# Design review: a minibinder against a bacterial nucleotidyltransferase

Target nucleotidyltransferase: MIDSIEIVKKQIVDALMPLNPEIIILFGSYAYGVPNKNSDLDICIVEKEYSNKWKEKEKIRKLLNKIDMPMDILNPKLDEFEFYKNEINSVYYDADKKGIWLWKKNS

Starting minibinder, 67 residues: SLKEELEQAGLPAEQFVEYEIEKKNGRVVSGFVPKETDKDYLDLYLPDMDGRPVMRIPKKDILRLKQ

Co-folded model of the target and the binder:
Amino acid sequence: MIDSIEIVKKQIVDALMPLNPEIIILFGSYAYGVPNKNSDLDICIVEKEYSNKWKEKEKIRKLLNKIDMPMDILNPKLDEFEFYKNEINSVYYDADKKGIWLWKKNS
Amino acid sequence: SLKEELEQAGLPAEQFVEYEIEKKNGRVVSGFVPKETDKDYLDLYLPDMDGRPVMRIPKKDILRLKQ
């Protein structure tokens, strides 16, 4: 069987590269839970800077629109991600420790 | 505004209190907490999380709440 989740992971990374992201993590039930047919694909994309978080999220949704899977997007700036990844019981702690890292910028 | 952000996420603003939360381990976090809480936990929300809390804080871990 072709590994269709690996294809989706590559599609996500390729679609988001124009944003020059710092980190892309797959988290939630597809990473460390038991997904069902109603589960969304949980994506955390970390960018260093942008001017408006809401508009940036919509830009991200448009870039991912071709991928035929429902998605929830978290788009913290790098500073927010690095602060909360150290907070036990936060969604970012779980993403950092248990998530599937799809991309990490070299620097 | 905060009220608009919460209502867009389906979270009526009048049902939340903004807190600075000091945990017993010395770490401090800030955000919005529902007025009605679980017996054992506070759910902390930040803007633009699509109605998802950023963290669930066990009440036993809280040293101090400051509005």

The site on the target combined a largely aromatic surface (Leu74, Phe83, Tyr84, Val91, Tyr92) with a loop carrying Glu87, Asn89 and Ser90. It also took in an acidic pair, Asp42 and Asp72, near Phe27, and a helical stretch bearing Lys53, Trp54, Lys57 and Arg61. The starting binder made backbone hydrogen bonds to the target through its fourth strand, reached the charged patches with the preceding loop, and met target Glu87 from its first two strands.

All structures here were modelled, and every effect on binding is a prediction drawn from them, not a measurement. Each mutant was made from the baseline, the best design up to that point, and compared with it. Swapped residues always belong to the binder.

## The fourth strand and the loop before it

The first mutant changed Val54 to Phe. The valine had rested against target Tyr84 and Tyr92, with its backbone hydrogen-bonded to that of target Val91. Against the baseline, the mutant lost on predicted affinity. It could not be placed on the target with confidence, possibly because a rigid phenyl ring was too bulky to fit beside the tyrosines while the backbones stayed paired.

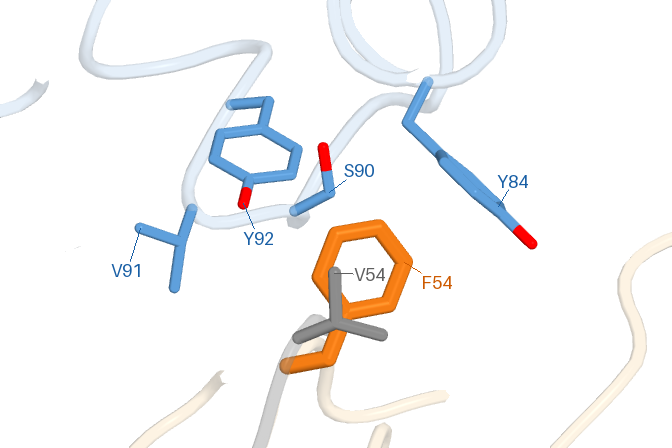
Val54 to Phe beside target Tyr84, Val91 and Tyr92, with the old side chain gray, the new one orange and target residues blue. Throughout, dashed lines are the polar contacts of just the one model drawn; the discussion ignores those that don't recur across predictions.

Leu46 to Lys and Met55 to Tyr came together. Both original residues had touched target Tyr84, and the methionine also lay against target Glu87 and Ser90. The pair appeared to impair modelled binding severely, leaving no reliable bound structure. A charge on a hydrophobic contact or an oversized ring could each have been responsible.

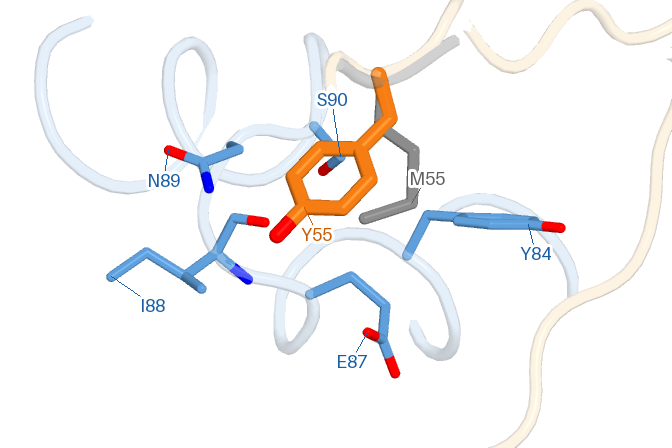
Met55 to Tyr, overlaid on the baseline's pose, with target Tyr84, Glu87 and Ser90.

Asp48 to Glu lengthened a loop residue that had contacted target Lys53 and Trp54 and hydrogen-bonded through its backbone to target Lys57. The swap is best read as a downgrade to predicted binding. The mutant's placement was uncertain, but since the charge was unchanged, the extra reach or flexibility was the likelier problem.

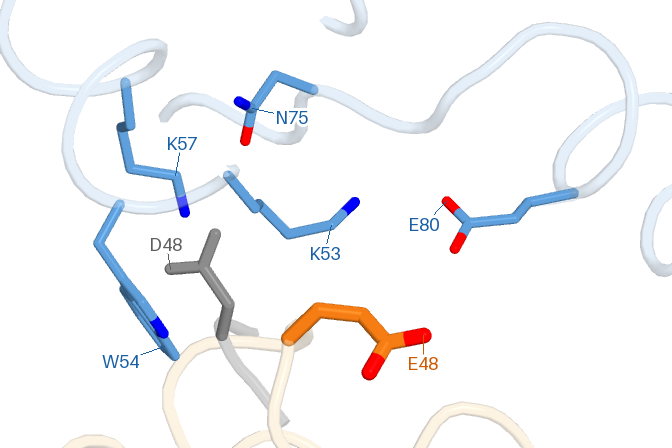
Asp48 to Glu among target Lys53, Trp54, Lys57 and Glu80.

Arg56 to Tyr altered a fourth-strand residue whose contact had been a backbone-to-backbone hydrogen bond with target Asn89. In terms of predicted binding, it was an improvement over the baseline, and it was carried forward. The tyrosine kept that bond, added further hydrogen bonding to the asparagine and lay against it, which probably secured this part of the strand. Binder Arg27 also gained a hydrogen bond to the backbone of target Phe83.

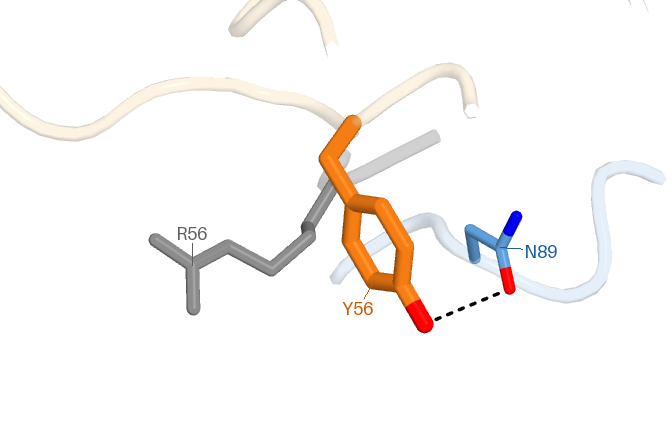
Arg56 to Tyr next to target Asn89.

The next mutant combined Ala9 to Leu, Arg52 to Glu and Tyr56 to His. Ala9 had touched target Trp54, Arg52 had formed salt bridges with target Asp42 and Asp72, and Tyr56 had held target Asn89. The mutant was predicted to perform far worse than the baseline, and no dependable complex emerged. Facing the aspartates with a glutamate was a plausible cause, though no swap was tested alone.

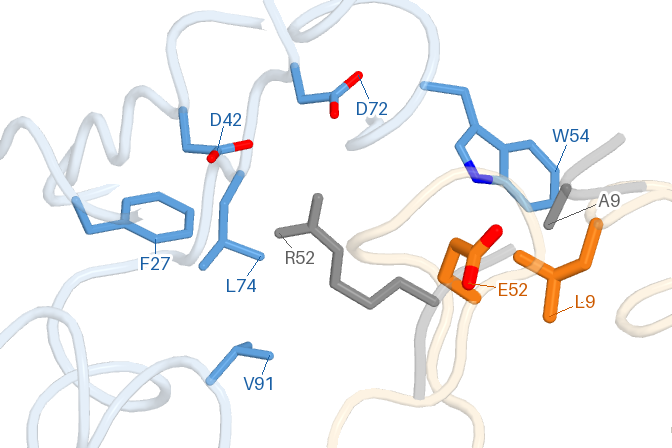
Arg52 to Glu and Ala9 to Leu, with target Asp42, Asp72 and Trp54.

Val54 to Ile was paired with Tyr56 to Arg, changing the residue against target Tyr84 and Tyr92 and the one on target Asn89. This mutant lost to the baseline on computed affinity. Isoleucine kept the valine's contacts, but arginine only grazed the asparagine. Binder Arg27 lost its hydrogen bond to target Phe83, and binder Leu46 and Met55 came away from target Glu80 and Tyr84, respectively. Undoing the earlier gain probably contributed, which left the isoleucine's own effect unclear.

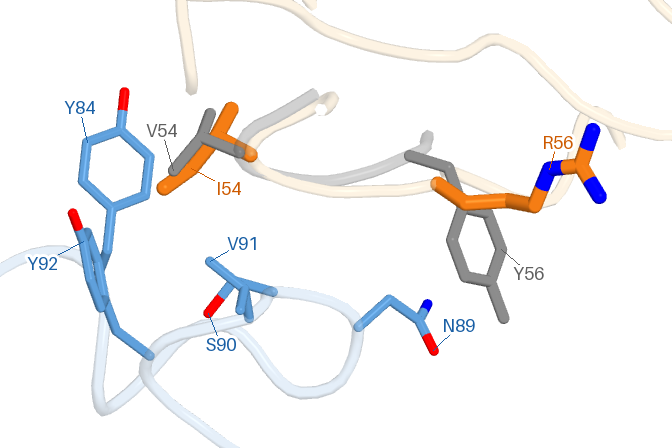
Val54 to Ile and Tyr56 to Arg, with target Tyr84, Asn89 and Tyr92.

Tyr56 to Lys also replaced the ring that had lain against target Asn89 and hydrogen-bonded to it. In the models, the swap appeared to impair binding. Lysine made little contact with the asparagine, and a new contact between binder Val29 and target Tyr84 did not compensate. Long, flexible cations seemed to suit this neutral amide less well than tyrosine did.

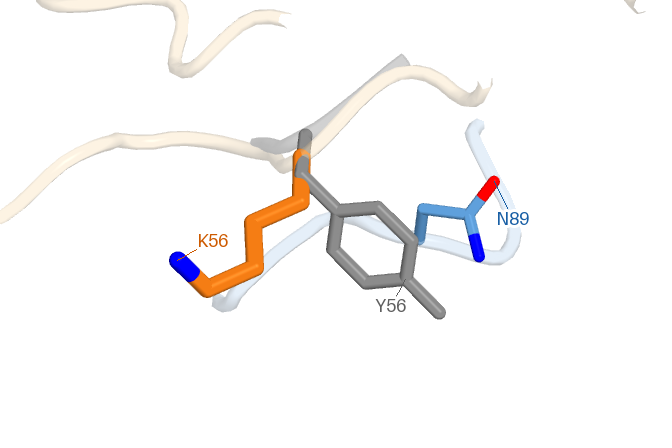
Tyr56 to Lys next to target Asn89.

## The second strand and the charged contacts

Arg27 to Gly removed a side chain that had lain against target Glu87, formed a salt bridge with it and hydrogen-bonded to the backbone of target Phe83. This amounted to a large downgrade to predicted binding, with no trustworthy placement on the target. Glycine could supply none of those side-chain interactions, and its flexibility may also have loosened the second strand.

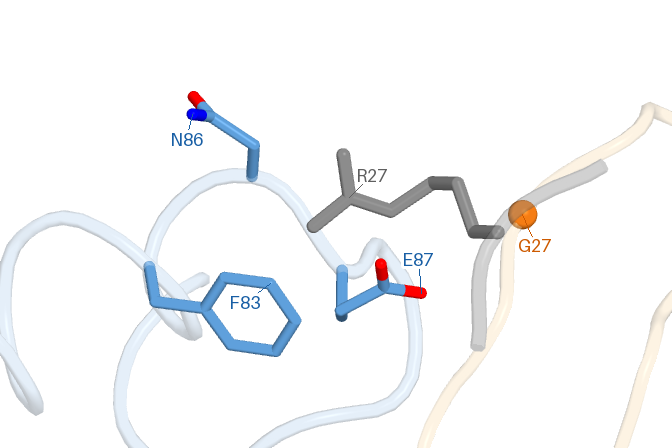
Arg27 to Gly with target Phe83, Asn86 and Glu87.

Glu5 to Arg, Leu44 to Val and Asp48 to Glu were tried together. Glu5 had only brushed target Trp54, and Leu44 target Tyr84. Asp48 had contacted target Trp54 and formed a salt bridge with target Lys53, close to the like charge of target Glu80. For expected binding, the combination was a step backward from the baseline.

Neither Arg5 nor Val44 held a steady contact. Glu48 kept the salt bridge and hydrogen-bonded to target Lys57 and Tyr92, but it left the tryptophan and stayed near the like charge. Binder Val54 traded packing on target Tyr84 for Val91, while binder Leu46 lost target Glu80 and binder Tyr56 lost a backbone hydrogen bond to target Asn89. As the earlier single swap suggested, glutamate may have fitted this loop poorly, although the other swaps could have contributed.

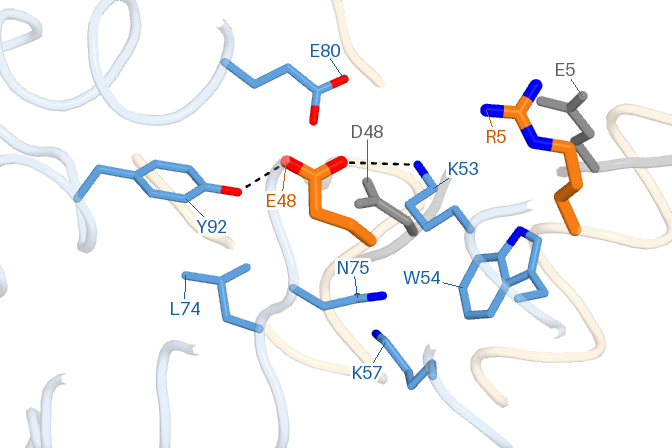
Asp48 to Glu and Glu5 to Arg, with target Lys53, Trp54, Lys57, Glu80 and Tyr92.

Another mutant carried Arg27 to Glu, Val28 to Leu and Arg52 to Asn. Arg27 had paired with target Glu87 and Arg52 with target Asp42 and Asp72, while Val28 had scarcely reached target Phe83. In the predictions it performed far worse than the baseline and found no convincing bound arrangement. Losing positive charge at both acidic patches, and reversing it at one, was a likely explanation, but the effects could not be separated.

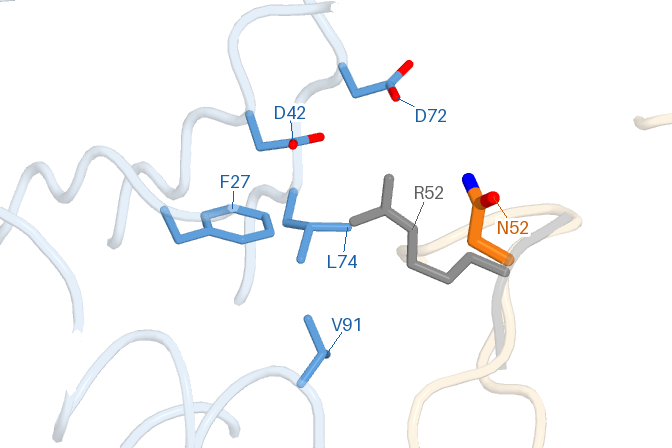
Arg52 to Asn, overlaid on the baseline's pose, with target Phe27, Asp42 and Asp72.

## Prolines at the rim

Pro58 to Ala changed a fourth-strand residue that had made only glancing contact with target Asn89. Against the baseline, the mutant lost heavily on predicted affinity, and its position on the target was unresolved. So slight a contact did not explain the result. The proline may instead have held the binder's backbone in a useful shape.

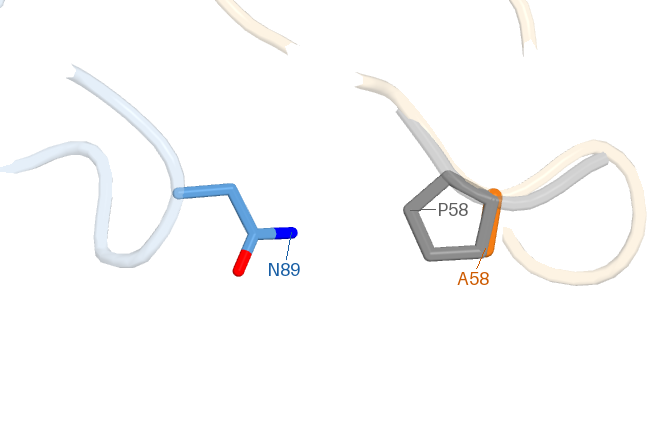
Pro58 to Ala, overlaid on the baseline's pose, near target Asn89.

Pro47 to Asn changed a loop residue that had just skimmed target Trp54. The swap appeared to have essentially no effect on modelled binding, and it was not kept. Asparagine skimmed the same ring, while binder Asp48 stopped packing against it. Neither that contact nor the rigidity of this proline seemed critical.

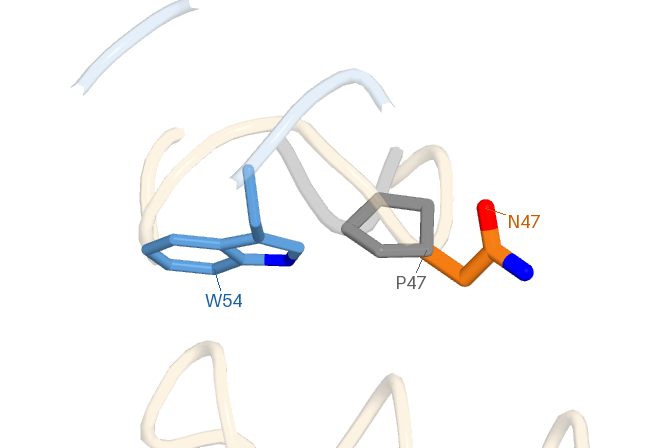
Pro47 to Asn near target Trp54.

## The hydrophobic centre

Val54 to Leu returned to the residue lying against target Tyr84 and Tyr92 and backbone-paired with target Val91. It counted as an upgrade to predicted binding and entered the baseline. Leucine kept those contacts. Binder Arg27 and Arg52 gained packing against target Phe83 and Phe27, respectively, while binder Leu46 left target Glu80 and Tyr84. Leucine reaches farther than valine but is smaller and more adaptable than phenylalanine, so it probably filled the space without crowding it.

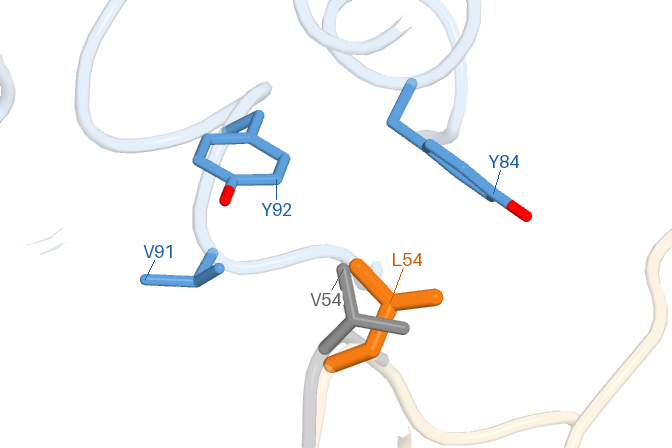
Val54 to Leu with target Tyr84, Val91 and Tyr92.

Met55 to Leu altered the neighbouring residue, which had lain across target Tyr84, Glu87 and Ser90. In terms of computed binding, this was a step backward from the baseline. Leucine touched the same residues, so the contacts offered no explanation. Perhaps the unbranched methionine followed that surface more closely.

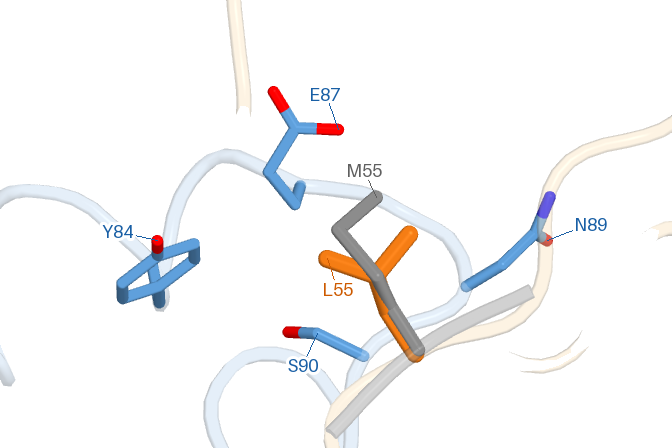
Met55 to Leu with target Tyr84, Glu87 and Ser90.

## The first helix and the polar flanks

Gln8 to Arg, Ala9 to Gly and Leu42 to Ile formed one mutant. Gln8 had lightly touched target Trp54, and the other two had no steady target contact in this baseline. The mutant was predicted to perform better than the baseline, and all three swaps were kept. Arg8 lay against the tryptophan, Gly9 grazed it, and binder Glu5 gained packing and a hydrogen bond with it. Ile42 still had no steady contact. Arginine's flat, charged end suits an aromatic ring, and glycine may have let the helix approach, but no single swap could be credited.

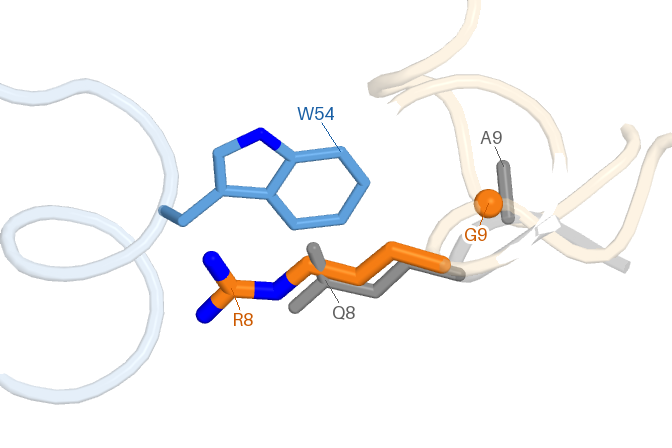
Gln8 to Arg and Ala9 to Gly beside target Trp54.

Leu2 to Pro came with Asp50 to Asn. Leu2 had made no lasting target contact, whereas Asp50 had formed salt bridges with target Lys57 and Arg61 while sitting close to target Asp72. Against the baseline, this mutant won on predicted affinity, and both swaps were carried forward.

Asn50 gave up the salt bridges but hydrogen-bonded to target Lys57, Asp72 and the backbone of Ile73, and it packed against the aspartate. Pro2 made no lasting contact either, and binder Arg52 lost its packing against target Leu74. A neutral amide may have turned repulsion between acids into hydrogen bonding, although an indirect effect of the proline could not be excluded.

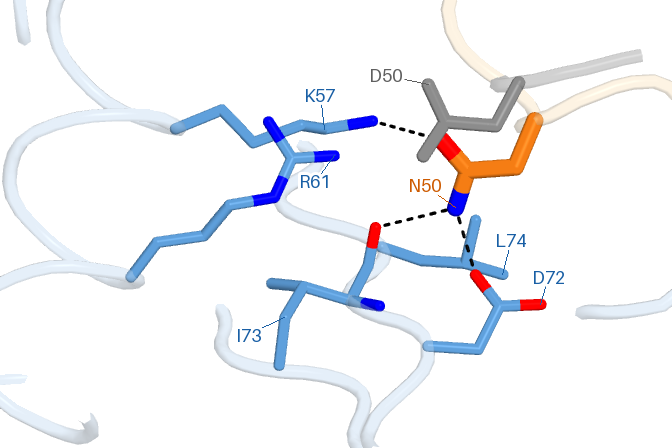
Asp50 to Asn among target Lys57, Arg61, Asp72 and Ile73.

Arg8 to Met was combined with Lys23 to Ala. Arg8 had rested on target Trp54, and Lys23 had formed a salt bridge with target Glu87. Together the swaps appeared to impair predicted binding, and they were dropped. Methionine still lay against the tryptophan, while alanine had no steady contact. The missing salt bridge, the loss of a cation beside the ring, or both may have been responsible.

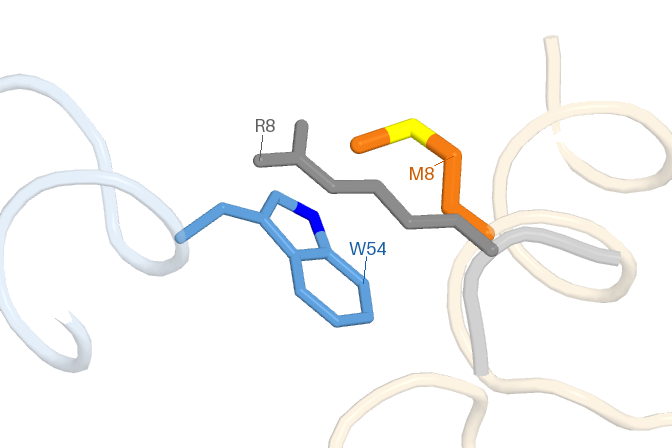
Arg8 to Met beside target Trp54.

## The whole interface

The best design overall carried Leu2 to Pro, Gln8 to Arg, Ala9 to Gly, Leu42 to Ile, Asp50 to Asn, Val54 to Leu and Arg56 to Tyr. It was predicted to bind far better than the starting design, and its interface was modelled with confidence.

Final minibinder: SPKEELERGGLPAEQFVEYEIEKKNGRVVSGFVPKETDKDYIDLYLPDMNGRPLMYIPKKDILRLKQ

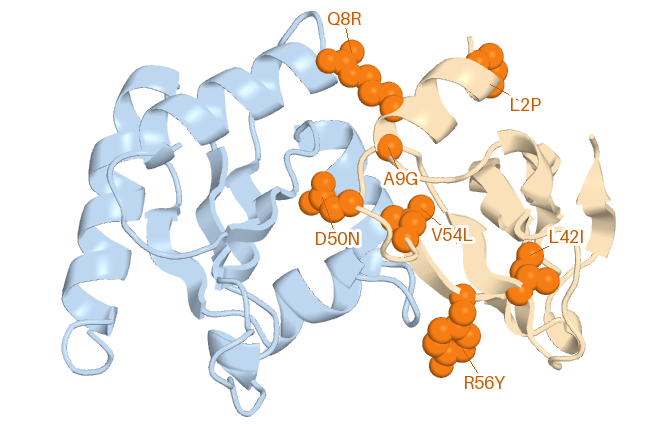
The whole final complex, with the target pale blue, the binder pale orange and side chains that differ from the start as orange spheres.

The predictions favored a binder strand backbone-bonded to target Asn89 and Val91, with leucine at position 54 against the target's tyrosines, methionine at 55 and tyrosine at 56. Around it they favored positive side chains facing the target's acids: binder Arg27 at target Glu87 and, on evidence from combined swaps only, binder Lys23 at the same glutamate and binder Arg52 at target Asp42 and Asp72. The preferred binder loop had short polar residues, aspartate at 48 and probably asparagine at 50, and the preferred helix met target Trp54 with Glu5 and Arg8.

The predictions argued against phenylalanine at binder position 54, leucine at 55, lysine or arginine at 56, glutamate at 48, and removing or reversing the charges at 27 and 52. They also favored keeping binder Pro58, however little of the target it touched.